# Shaping a nanobody against a Prevotellaceae lipoprotein

One glutamate stood out on the target, a Prevotellaceae lipoprotein. It sat in a strand, where the starting nanobody hydrogen-bonded to it from both CDR1 and CDR3.

Target sequence: MKKLLMILTCCMTLALTACHQDNDDYITLATIQLDGGSDVTIERVQAMAHITNLNTKHVVSTADFTGDQVQIELLRGAYQVSIEGVLSYTDQTGNKHIRSFRAVSDYVELVGTGTSKATINIIYLD

Starting nanobody: QVQLQESGGGLVQPGGSLRLSCAASGRTFNRFTMGWFRQAPGKGREFVASINRLGDNTDYTDSVKGRFTISRDNAKNTMYLQMNNLKPEDTATYYCARPRLGSTTRKADNYEHWGQGTQVTVSS

Computed backbone of the complex, before any changes:
């Protein structure tokens, strides 16, 4: 009983730690970019991004946008991305706008060996 | 354990050049993005540059674009920062570091395994 339970516990523990070793070989620098459409220059984003690994279910969250994008160190894999907040842009006539938005993709592949990129379309909420 | 050690700082006149090195211990250097940060007295650590694990994607803060070049040699476990056309506002302690997995690359709070820093002073 005790030996069998220790063997089962050890196997479960080893399986969890073995997954960690495979992860070290599969890191990508991911760029997640917002797309506001033609002739829109997104200048500032104040938003929270939630990035869910579809395999591990681990969620990372960040508000660290630089312009219209965030660059983040991730495991290579498939992700769900959900972004919501406020952005500013300049239109073709030079007028500035501040708008609430969402950008969601249920499936993006971030599988590049060095760098990966996903572009997520904006939906304005106002 | 990963340890990082910067070198190559010094005193230089405006317009001059320096090349910083960041030597890494351990076998996982070539798996991670690496970054350079700098800290002037009385200020927080400012992002300078980052480079992905293969060296084919680089990022720079606006004030150093065109003057600084980040590179890496994975066979030597070393990252470099070539600094040209140095200005007095580049005076700072320069640090190298590695971002945590699941972290963005421009915030110092997202980095770990910091080196001790190397001083760069640009003065007449």
């Amino acid at each position: 009983m005790k030996k069998l339970l220790m063997i089962l516990t050890c196997c479960m523990t080893l399986a969890l730690t073995a997954c960690h070793q495979d992860n070290d070989d599969y890191i990508t620098l991911a760029t997640i970019q917002l797309d506001g459409g033609s002739d829109v220059t997104i200048e500032r984003v104040q938003a929270m991004a939630h990035i869910t690994n579809l395999n591990t279910k681990h969620v990372v969250s960040t508000a660290d946008f630089t312009g219209d994008q965030v660059q983040i160190e991730l495991l290579r894999g498939a992700y769900q991305v959900s972004i919501e907040g406020v952005l500013s842009y300049t239109d073709q006539t030079g007028n500035k706008h501040i708008r609430s938005f969402r950008a969601v993709s249920d499936y993006v592949e971030l599988v590049g060996t060095g760098t990966s990129k996903a572009t997520i379309n904006i939906i304005y909420l106002d | 354990q990963v340890q990082l050690q910067e070198s190559g700082g010094g005193l230089v006149q405006p317009g001059g050049s320096l090349r910083l090195s960041c030597a890494a211990s351990g076998r996982t250097f070539n798996r991670f993005t690496m970054g350079w940060f700098r800290q002037a007295p009385g200020k927080g650590r400012e992002f300078v540059a980052s480079i992905n694990r293969l060296g084919d994607n680089t990022d720079y803060t606006d004030s150093v674009k065109g003057r600084f070049t980040i590179s890496r040699d994975n066979a030597k476990n070393t990252m470099y920062l070539q600094m040209n056309n140095l200005k007095p506002e580049d005076t700072a302690t320069y640090y190298c570091a590695r971002p945590r997995l699941g972290s963005t690359t421009r915030k110092a709070d997202n980095y770990e395994h910091w080196g001790q820093g190397t001083q760069v002073t640009v003065s007449s």

All structures and effects on binding here are a prediction model's presumably reasonable guesses, not measurements. Each variant was made from and compared with the reference, the best design so far. Numbering is sequential along each chain, not by an antibody scheme.

## 1. N52Y and S103E

In CDR2, N52 lay against target L29 and hydrogen-bonded to T115; in CDR3, S103 paired backbones with that glutamate, E73. Within the binder, these replacements sharply decreased predicted affinity. No reliable pose emerged. Tyrosine may have been too bulky, or the added acid repelled by target E73.

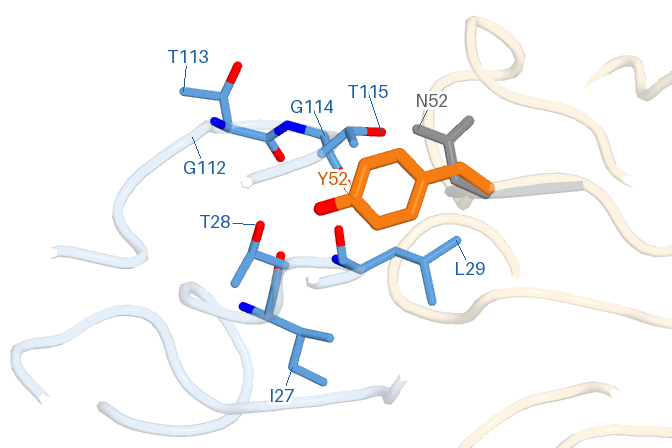
N52Y laid onto the reference pose near target L29 and T115, with the old side chain gray, the new orange and target residues blue. In every panel, a dashed line is a polar contact in that particular model; the text counts only contacts that most of the models share.

## 2. R53W and R106T

R53 in CDR2 hydrogen-bonded to the backbone of target T113, while R106 in CDR3 grazed target T66. In this model, the pair appeared to leave the nanobody worse at binding. W53 kept the bond and leaned on target D25 and T113, so the contacts offered little explanation. Losing two positive charges against an acidic surface may have mattered.

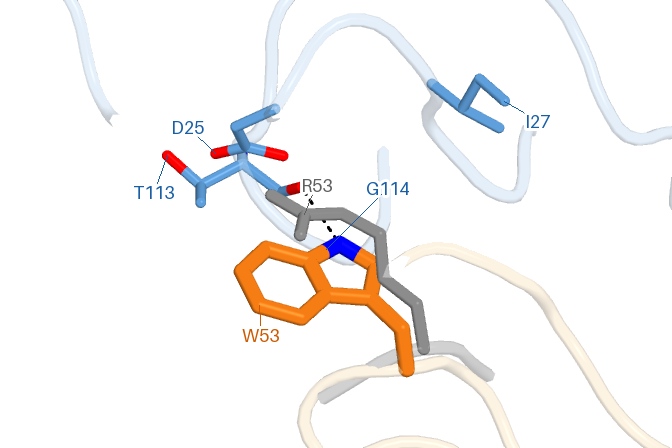
R53W beside target D25, I27, T113 and G114.

## 3. L101D and R106N

L101 in CDR3 nestled among target I27, E73, L74 and L75; binder R106 only brushed T66. The variant was likely a major setback. It could not be placed confidently, plausibly because aspartate brought a charge into a greasy patch beside another acid.

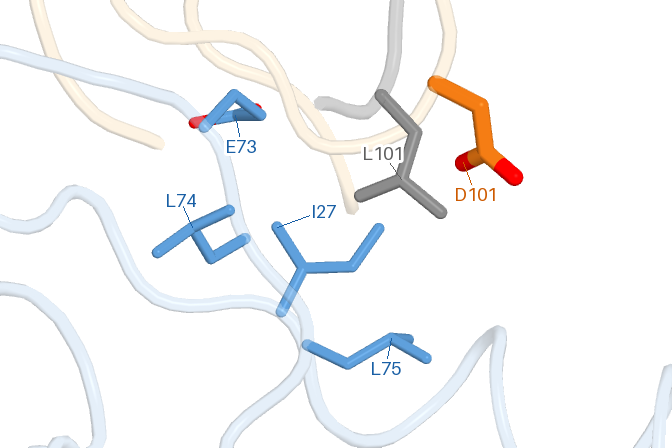
L101D laid onto the reference pose among target I27, E73, L74 and L75.

## 4. D56G and N110K

D56 in CDR2 and N110 in CDR3 made only glancing contact with target T115 and D64, respectively. Replacing them greatly decreased computed affinity. No dependable pose remained, which such faint contacts did not explain; perhaps these residues supported the loops' shapes.

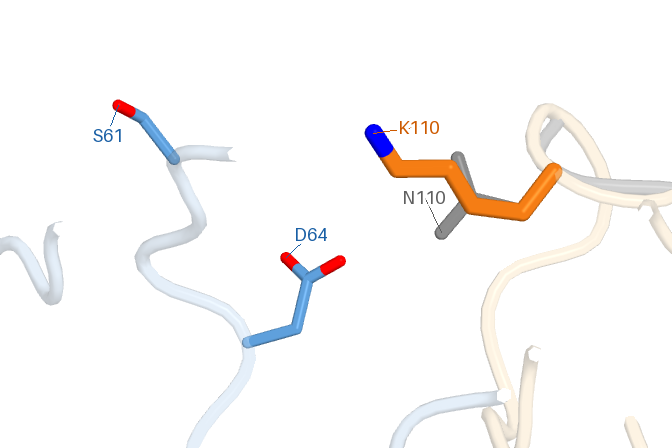
N110K laid onto the reference pose near target S61 and D64.

## 5. G102V and T104Y

In CDR3, G102 paired backbones with target E73, and T104 fitted against target T62, D64 and I72, hydrogen-bonding to D64. The modelled variant appeared far worse at binding. It found no convincing pose, and either larger side chain could have pushed CDR3 off the strand.

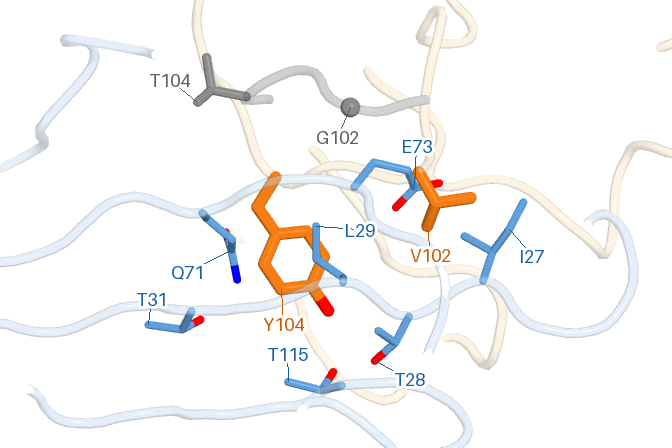
T104Y and G102V laid onto the reference pose, with target I27, L29, Q71 and E73.

## 6. R53K and L54T

Binder R53 bonded to the backbone of target T113, and its neighbour L54 rested on target T113 and G114. The pair was likely a wash, and the reference stayed. K53 hydrogen-bonded to the target backbone at D24, I27 and T113, while T54 retained only G114. Gains and losses may have cancelled.

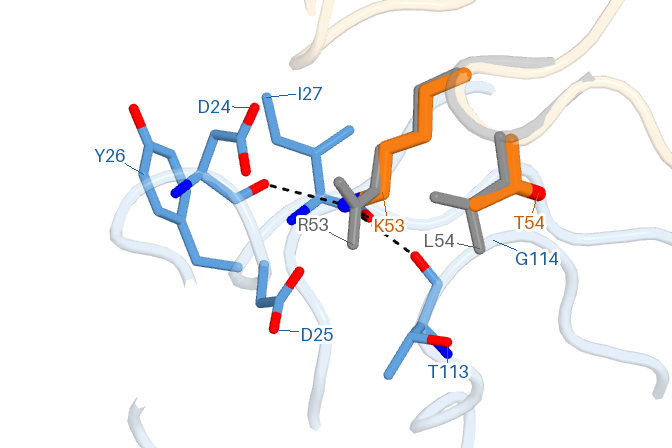
R53K and L54T near target D24, I27, T113 and G114.

## 7. R53A and T104V

Binder R53 and T104 hydrogen-bonded to target T113 and D64, respectively. These replacements steeply decreased expected affinity. The pose became uncertain. Valine resembles threonine but lacks its hydroxyl, suggesting that the D64 bond mattered, though shortening R53 could equally have been responsible.

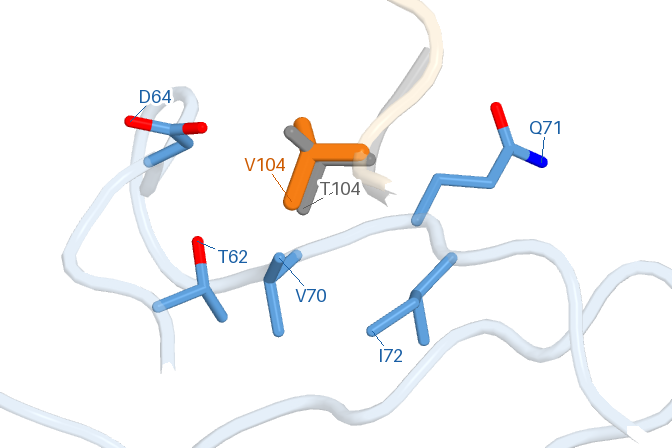
T104V laid onto the reference pose beside target T62, D64 and I72.

## 8. N52S and P99L

Binder N52 touched target L29 and T115, whereas P99 in CDR3 had no consistent partner. In this model, the replacements appeared to leave the nanobody better at binding, and the variant became the reference. S52 kept the L29 contact, L99 reached target E73, and binder D56 took over hydrogen bonding to T115. Binder R53 also gained a bond to the backbone of target D24. A smaller residue may have let CDR2 settle closer, or removing proline may have relaxed CDR3.

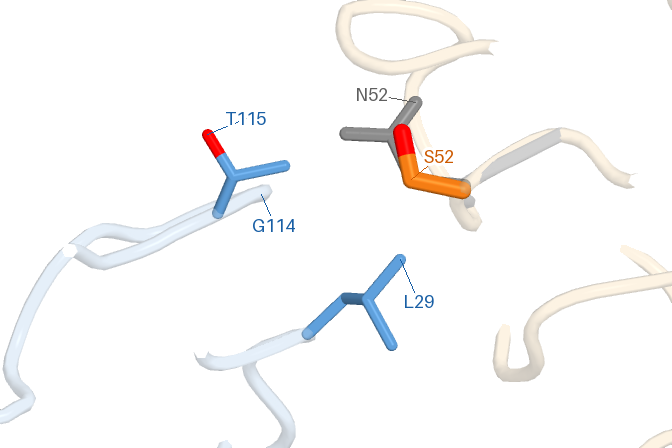
N52S beside target L29, G114 and T115.

## 9. R31K and S103K

R31 in CDR1 formed a salt bridge with target D24 and bonded to the backbone of Q21; binder S103 paired with target E73. The variant was likely an improvement, and both lysines were carried forward. The salt bridge and backbone pairing survived, while binder T105 and R106 settled against target Q71 and T66. Extra positive charge near E73 plausibly helped, consistent with the earlier glutamate variant, although neither isolated position 103.

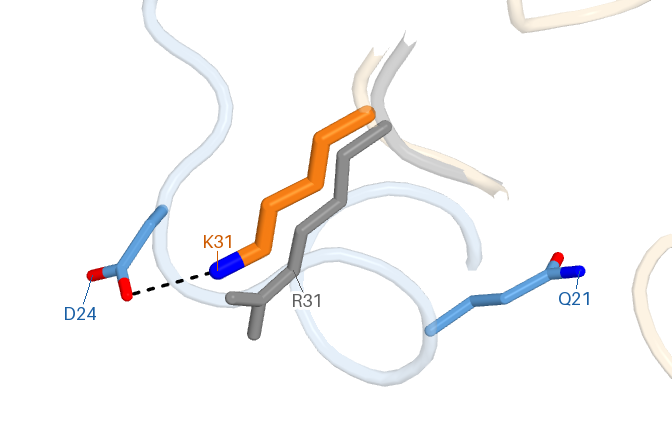
R31K beside target Q21 and D24.

## 10. N30G and T104F

N30 in CDR1 made no lasting contact, while binder T104 now touched target T62, D64, V70, Q71 and I72. The replacements greatly decreased predicted affinity. G30 remained unengaged; F104 lost the D64 bond and reached target I51 and V60. The pose shifted, weakening CDR1 and CDR2 contacts, as though the ring could fit only by displacing the nanobody.

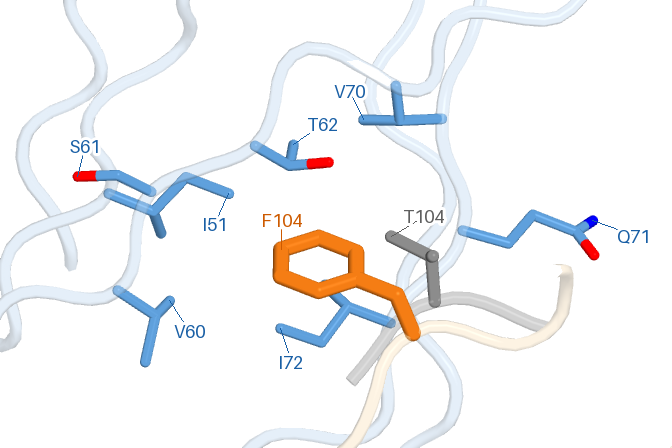
T104F among target I51, V60, T62 and I72.

## 11. F32R and T105I

F32 in CDR1 by now only skimmed target E73. T105 in CDR3 lay against target L29 and paired backbones with Q71. The modelled variant appeared better at binding and became the reference. R32 formed salt bridges with target D24 and E73, while I105 preserved threonine's contacts. Charge pairing, a greasier partner for L29, or both probably outweighed binder R53 approaching the similarly charged target R76.

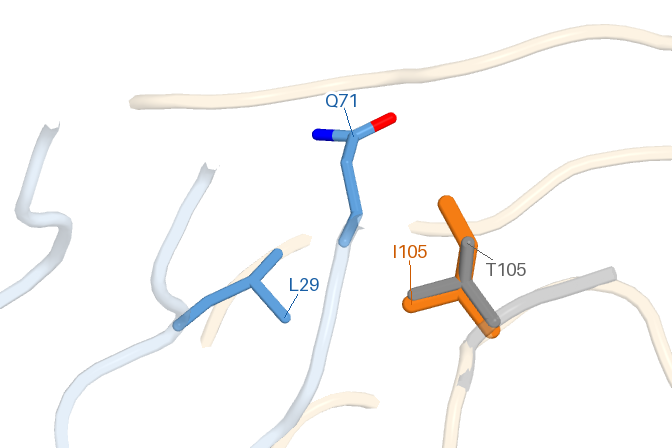
T105I beside target L29 and Q71.

## 12. S52V and R106Q

Binder S52 rested on target L29, and binder R106 on T66. The pair was likely a setback. V52 added contact with target T115 and Q106 hydrogen-bonded to T66, but binder D56 lost its hold on G114 and the T115 backbone. Valine may have crowded CDR2, and the lost positive charge may also have hurt.

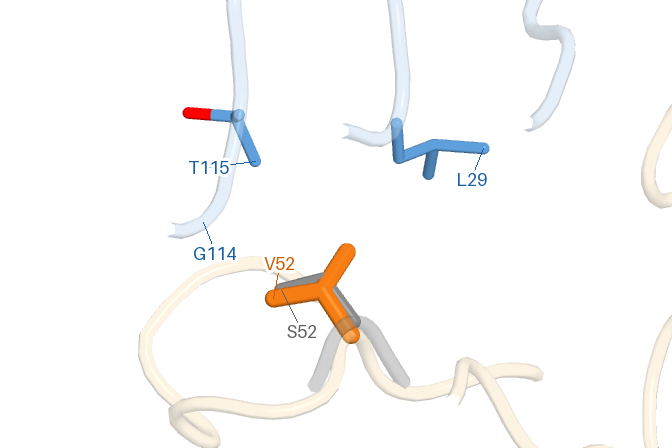
S52V beside target L29, G114 and T115.

## 13. T33I and R106Y

T33 in CDR1 hydrogen-bonded to target E73 through both backbone and side chain; binder R106 lay on T66. These replacements sharply decreased computed affinity. I33 touched target L29 and E73 but made neither bond, while Y106 gained one to target Q71. Depriving the glutamate of a polar partner seemed the likelier cost.

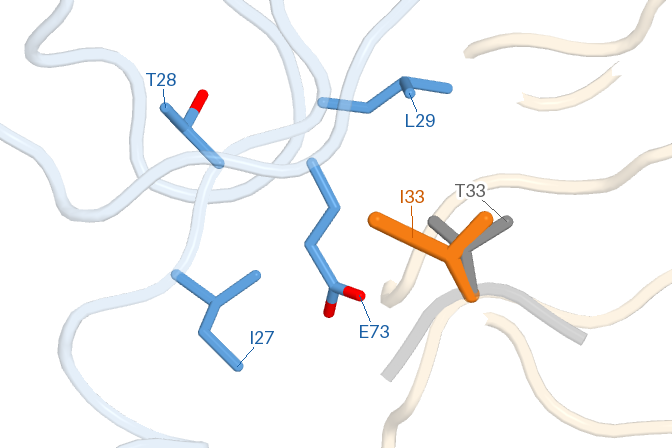
T33I near target I27, L29 and E73.

## 14. R100Y and T104Y

R100 in CDR3 scarcely reached target E73, while binder T104 sat against T62, Q71 and I72 and bonded to D64. In this model, the tyrosines appeared to leave the nanobody much worse at binding. Y100 stayed peripheral, Y104 bonded to target T66 instead, and binder R32 lost its salt bridge to D24. The ring probably could not occupy threonine's niche.

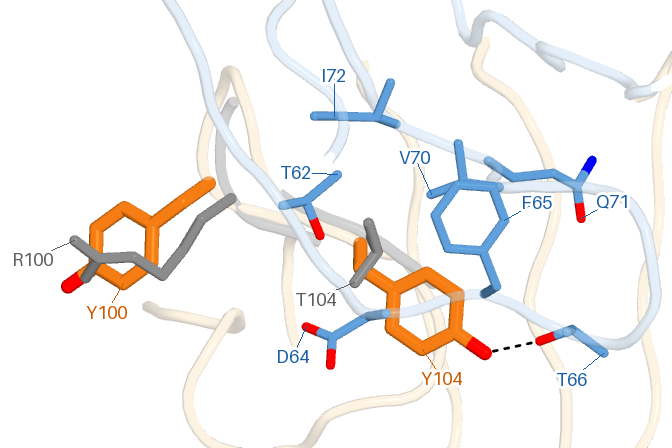
T104Y and R100Y, with target T62, D64, T66 and V70.

## 15. L101K and G102L

Binder L101 covered the hydrophobic patch of target I27, L74 and L75, and binder G102 paired with E73. The variant was likely a step backward. K101 turned to form a salt bridge with target D24, while L102 took over L74 and L75 but lost the backbone bond. That partial cover apparently did not repay the disrupted pairing.

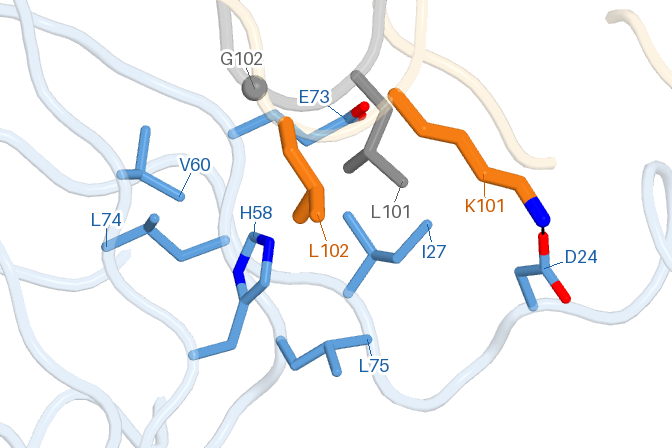
L101K and G102L near target D24, E73, L74 and L75.

## 16. T104Y and R106T

Binder T104 held its bond to target D64, and binder R106 rested on T66. Replacing both greatly decreased predicted affinity. No trustworthy pose emerged. As in the other variants with a ring at 104, crowding was a plausible cause, though that replacement was never tested alone.

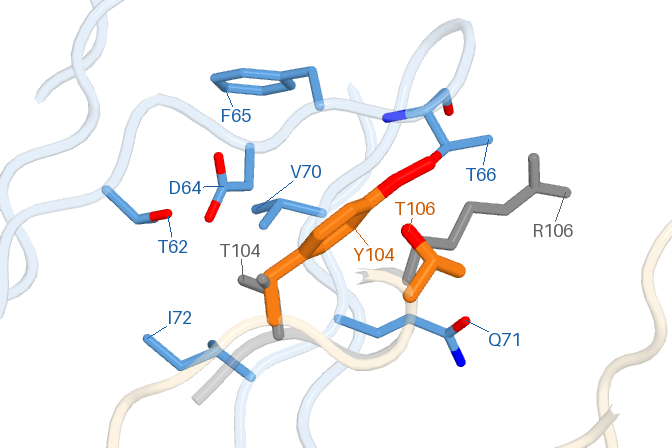
T104Y and R106T, with target T62, D64, T66 and I72.

## What this target wants from a binder

The best design was variant 11, carrying R31K, F32R, N52S, P99L, S103K and T105I. It was predicted to bind far better than the start, with a confidently modelled interface.

Final nanobody: QVQLQESGGGLVQPGGSLRLSCAASGRTFNKRTMGWFRQAPGKGREFVASISRLGDNTDYTDSVKGRFTISRDNAKNTMYLQMNNLKPEDTATYYCARLRLGKTIRKADNYEHWGQGTQVTVSS

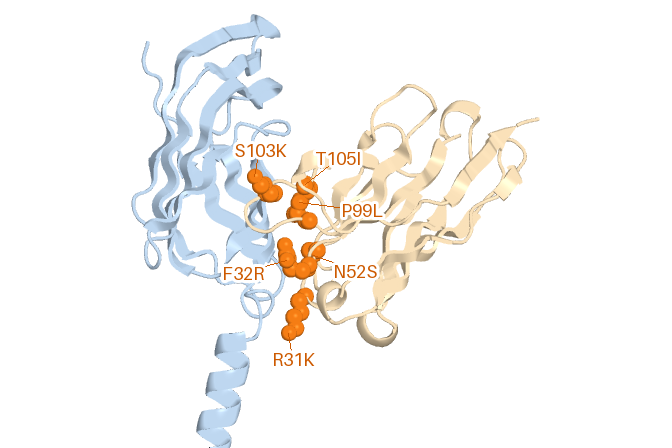
The final complex, with the target pale blue, the binder pale orange and side chains differing from the start as orange spheres.

The predictions favored a CDR3 running along the target strand, with backbone bonds from binder 102 and 103 to E73 and from 105 to Q71. They favored glycine at 102, leucine at 101 over target I27, L74 and L75, and threonines at 33 and 104 to hydrogen-bond with target E73 and D64. Around that core, the best design placed positive side chains at 31, 32, 103 and 107 near target acids, and aliphatic ones at 99 and 105. In CDR2, a small serine at 52 accompanied D56 bonding to target T115.

Because replacements came in pairs, individual preferences remain inferences. The predictions argued against rings at binder position 104, charge at 101, bulk at 52 or 102, and removing the hydroxyl at 33 or 104.